Q: A lysine on one helix of the target, the WY domain-containing RxLR effector PexRD54 from Phytophthora, meets three side chains of a nanobody. What surrounds it?

The target sequence is MAEKVEDAYHNYWLDIKMEPKTAFRSLHLDESGEKLLADPKFNTWVQYLKTFIDRYPNEKTTVIDGLRDNYHDIALLRMFSAAKNDPSTEKLATDLQSALILKWQDAKKTPEELKRVFVGVPTSGEIIDRYDKLISATRATL

The starting nanobody, our first baseline, is QVQLVESGGGLVQVGGSLRLSCVVSGSDFSDAFLGWYRQAPGKRREMVADIYLGSITSYAGSVKGRFTISRDNAKKTSYLQMNNVKPEDTGVYYCRLTNRRSYWGQGTQVTVSS

Folding the sequences together gives this model.
């Protein structure tokens, strides 16, 4: 049922080449806050982004890139931390944290830099520890 | 480089089941879509199923309820469980990884016989 409604929006939005960040706001997902991952419209947006990439293969984006167009990393960390407390979104939140960590590695962020930026953010210590272990393991294999 | 290696294709009887696997090697698994596409002779390649992370899935209408896509992120593997297969499911099945780029496997033949 939701799939048929998604098809209608996907076709029109694809025809006008609506960027994923604009589609995100058109679905009001920029207003969801901590409930983003539980919002049914989030899945709608993820599927739009996938069909957008399929239709426009030179537009190089990912789901994490699209999230970061609408939420700062601080907000994403809070949202993922809250979503890990709900069994229905725990796995998705954990997987998205892993994807965000890889973006930090690609940007060559240091653990100290992340600690400074995310001071006072709940559970940021766990995420920064995971990041520190990741970059230490990468250095050891070089 | 990212490589995708499919396995599990072959001959299956109408109404039977078959499981396809796709092992991905490379660095871009976690923020990516994994998909299965198929192509029958003389037809365009069509999407069958895809999955983002472990839980966000989409299916072609013709396979919904019969096929299930899944992924194992630790093993970097995508699976397509094909149940209650029909003759129209015959074709070459391709694994796809989509992030900032798309990568395709070599394809594996599935033939549904009566």

A: All structures and binding effects here come from computation, with nothing measured at the bench. Numbering each chain sequentially, that lysine is Lys50, and it meets the binder's Phe33, Tyr37 and Asp50. Beside it, CDR2 covers a hydrophobic patch, while CDR1 and CDR3 reach the target loop from Lys60 to Thr62.

Q: What does L53Y do in CDR2?

A: It is predicted to weaken binding greatly. Leu53 rests against the target's Asp95 and Leu96, and the tyrosine variant has no reliable binding pose. The ring may be too bulky there.

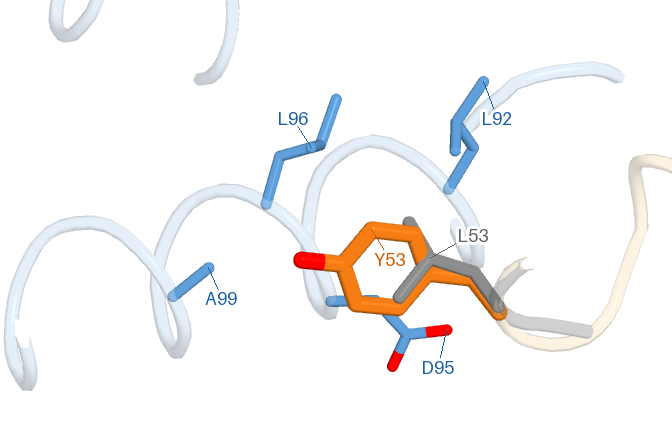
L53Y near target Leu92, Asp95 and Leu96, with the old side chain gray, the new one orange and target residues blue. These views use one predicted model apiece and draw its polar contacts as dashes; only those that persist from model to model count as bonds in the text.

Q: And S55Y, in the same loop?

A: The predicted effect is negative. Serine only grazes the target's Leu92, whereas tyrosine lies against both Lys91 and Leu92. The added contact doesn't explain the loss.

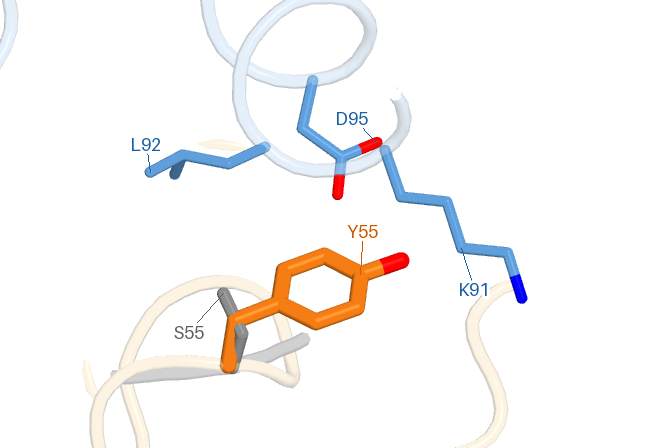
S55Y beside target Lys91, Leu92 and Asp95.

Q: What about L53I?

A: It is expected to hurt. Isoleucine keeps leucine's contacts and adds the target's Leu92, while binder Asn73 gains a hydrogen bond to target Asp95. Branching close to the backbone may suit this loop poorly.

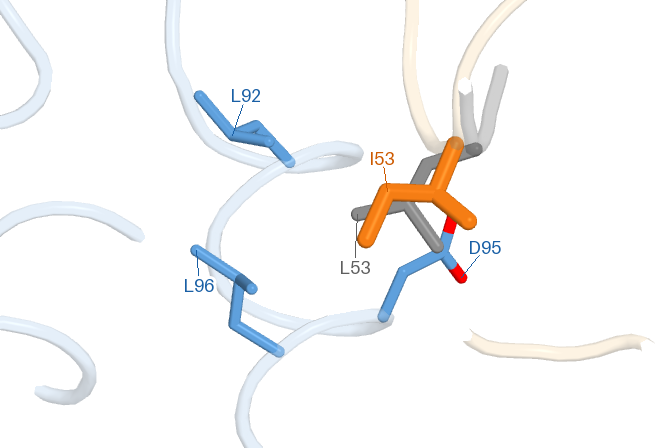
L53I with target Leu92, Asp95 and Leu96.

Q: How does R100G fare in CDR3?

A: This mutation is predicted to weaken binding. Arginine lies along the target loop and forms a salt bridge with Asp65, although it sits near the like-charged Lys103. Glycine only brushes the surface, so the lost packing and bridge probably matter.

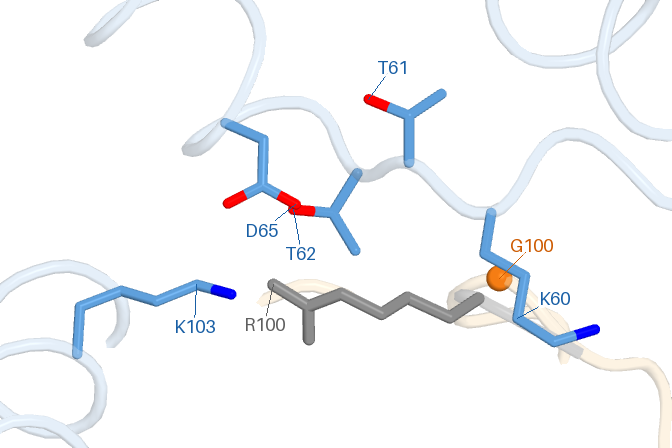
R100G by target Lys60, Thr61, Thr62, Asp65 and Lys103.

Q: And I56L/R100G?

A: The predicted effect is strongly negative, with no dependable pose. Beyond removing arginine, this variant alters CDR2's Ile56, which nestles against the target's Phe42, Asn43, Val46 and Leu92. R100G alone costs less, suggesting that leucine fits this patch less well.

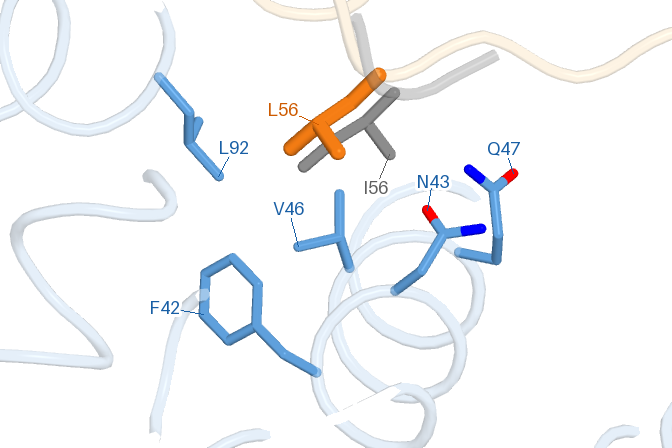
I56L among target Phe42, Asn43, Val46 and Leu92.

Q: What happens with Y52W in CDR2?

A: Binding is predicted to weaken. Tyrosine touches the target's Val46 and Val63. Tryptophan adds Phe42 and Leu96, but binder Phe33 loses contact with target Leu49, so the larger ring may disturb neighboring packing.

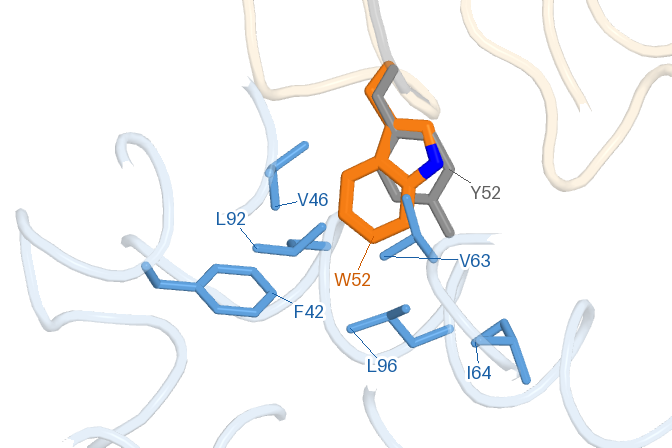
Y52W with target Phe42, Val46, Val63 and Leu96.

Q: What of S55F/R100N?

A: It is expected to hurt badly. A ring replaces the serine near target Leu92, and asparagine cannot keep arginine's salt bridge to target Asp65. No trustworthy pose emerges, and the two effects can't be separated.

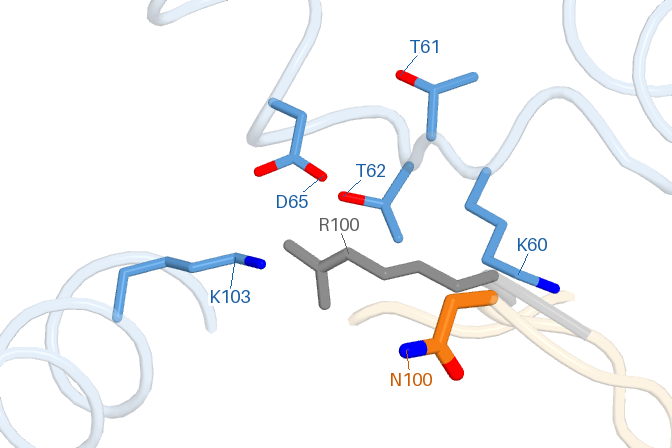
R100N near target Lys60, Thr62 and Asp65.

Q: And D50M/R100N?

A: The predicted effect is large and negative. The pair removes salt bridges to the target's Lys50 and Asp65, from CDR2 and CDR3 respectively. The binder's placement becomes uncertain, and neither mutation can be blamed alone.

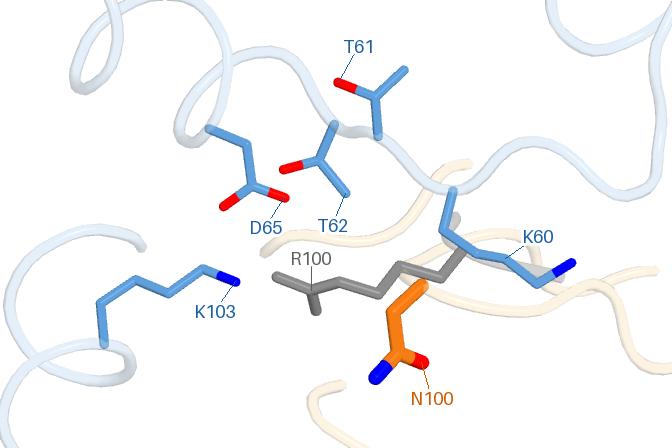
R100N beside target Thr61, Asp65 and Lys103.

Q: How about S30I/R100G?

A: This variant is predicted to weaken binding sharply, leaving no clear pose. In the baseline, CDR1's Ser30 skims the target's Ala99 and Leu102. Isoleucine seems to add to the cost of losing arginine, though the contacts don't show why.

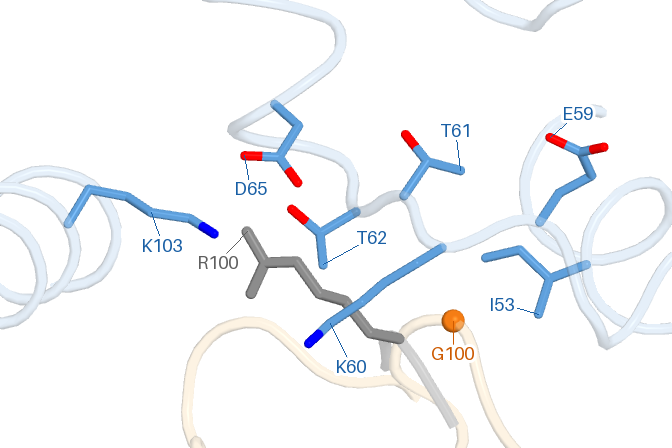
R100G with target Lys60, Thr61, Thr62 and Asp65.

Q: What does Y59F do at the end of CDR2?

A: Its predicted effect is about neutral. Tyrosine hardly reaches the target's Glu3, and phenylalanine makes no lasting contact, so the hydroxyl seems unimportant. The baseline keeps tyrosine.

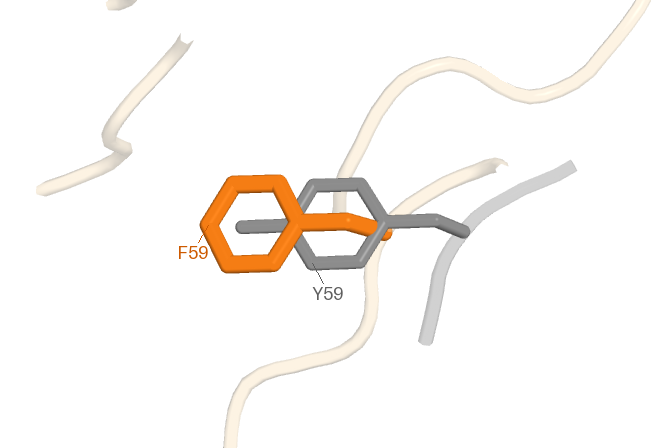
Y59F, with no target residue close enough to draw.

Q: And I56P?

A: It is expected to hurt severely. Isoleucine's fit against target Phe42, Val46 and Leu92 gives way to an unresolved pose. Proline probably covers less of that patch and may distort CDR2.

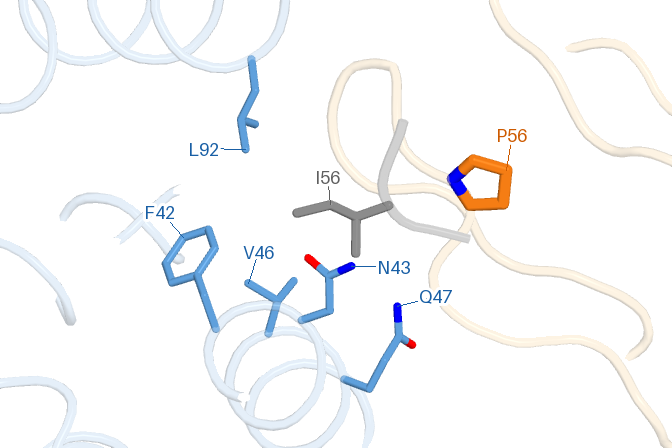
I56P laid onto the baseline pose, near target Phe42, Val46 and Leu92.

Q: What about D50S?

A: The predicted effect is positive, and this variant becomes the baseline. Serine gives up the salt bridge to target Lys50 but still touches it, and binder Ser30 settles against target Ala99. A small neutral side chain may be easier to bury here than a charged one.

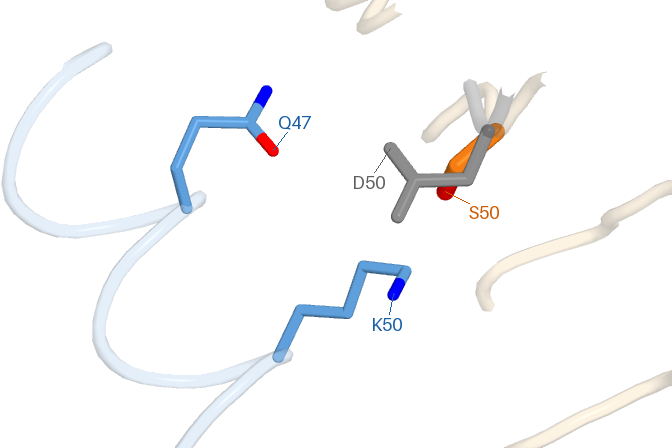
D50S beside target Gln47 and Lys50.

Q: On that baseline, what does L53S/R100Y do?

A: It is predicted to strengthen binding, and both mutations are kept. Ser53 trades leucine's packing against target Asp95 and Leu96 for a hydrogen bond to Asp95 and contact with Leu92. Tyr100 loses the salt bridge but lies along the target loop, hydrogen bonding to Asp65, Lys103 and, through its backbone, Lys60. That may relieve repulsion between arginine and Lys103, though neither mutation can take sole credit.

CDR1 adjusts too. Asp28 reaches target Leu102, and Ser30 shifts from target Ala99 to Asp95. Binder Asp31 gains Ala99 but loses its packing against Thr62 and its salt bridge to Lys103.

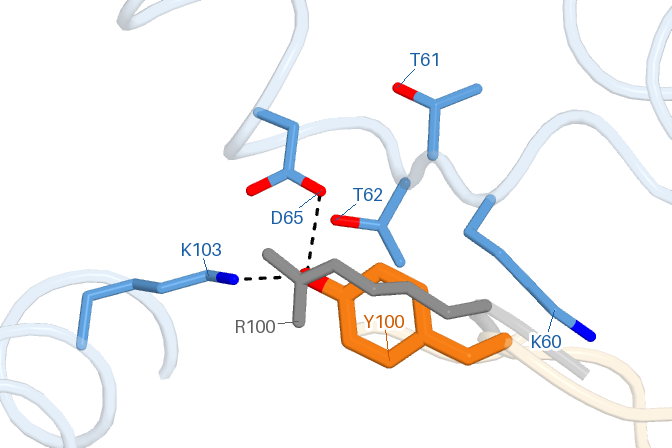
R100Y with target Lys60, Thr62, Asp65 and Lys103.

Q: And Y52H/S53N?

A: The predicted effect is heavily negative, without a credible pose. Tyr52 covers the target's Val46, Val63 and Leu92, while Ser53 bonds to Asp95. Histidine may be too polar for that surface, or asparagine may fit poorly where serine sits.

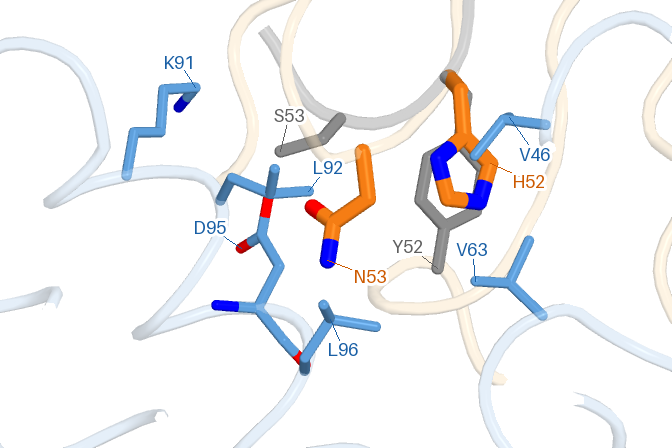
Y52H/S53N laid onto the baseline pose, near target Val46, Val63, Leu92 and Asp95.

Q: How does S58E fare in CDR2?

A: It is expected to hurt a great deal. Serine makes only glancing contact with target Gln47, and with glutamate the pose is uncertain. Added length or charge might be responsible, but so light a contact explains little.

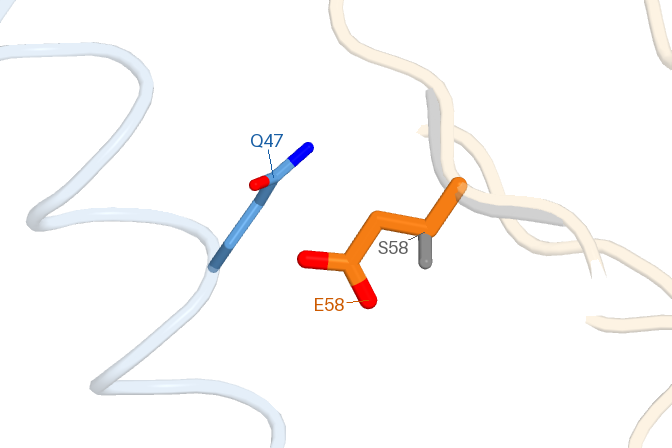
S58E laid onto the baseline pose, beside target Gln47.

Q: What about S30F?

A: It is expected to help, and it joins the baseline. Serine's contact with target Asp95 gives way to a ring against Ser98 and Leu102, while binder Asp31 gains a hydrogen bond to the backbone of target Val63. The flat ring plausibly covers this helix in a way that the branched isoleucine of S30I/R100G may not.

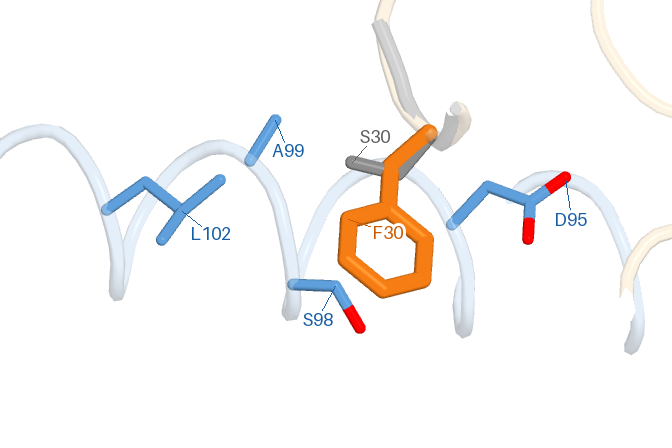
S30F by target Asp95, Ser98, Ala99 and Leu102.

Q: Which design comes out best overall?

A: S30F/D50S/L53S/R100Y, which has a confidently modelled interface and is predicted to bind far better than the start.

Its sequence is QVQLVESGGGLVQVGGSLRLSCVVSGSDFFDAFLGWYRQAPGKRREMVASIYSGSITSYAGSVKGRFTISRDNAKKTSYLQMNNVKPEDTGVYYCRLTNYRSYWGQGTQVTVSS

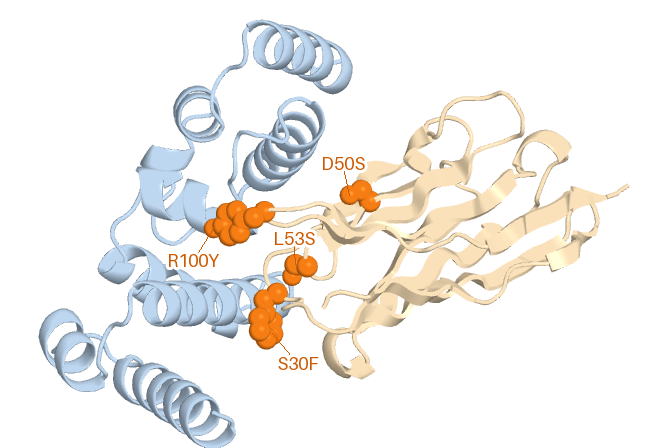
The final complex, with the target pale blue, the binder pale orange and side chains that differ from the start as orange spheres.

Q: So what does this target want from a binder?

A: The predictions favor hydrophobic cover from the binder's Phe33, Tyr52 and Ile56 around target Val46, and an aromatic ring at position 30 against target Leu102. Polar contacts surround these: binder Asp31 bonds to target Thr62 and the adjacent backbone, Tyr37 to target Lys50, and Arg96 pairs with target Asp54. A small neutral serine is preferred at binder position 50, as is serine at 53 together with tyrosine at 100, both hydrogen bonding to target aspartates.

In the binder, the predictions argue against replacing Ile56, enlarging Tyr52, or placing tyrosine or isoleucine at 53, a ring at 55, glutamate at 58 or glycine at 100. Extra contact alone is no guarantee of stronger predicted binding.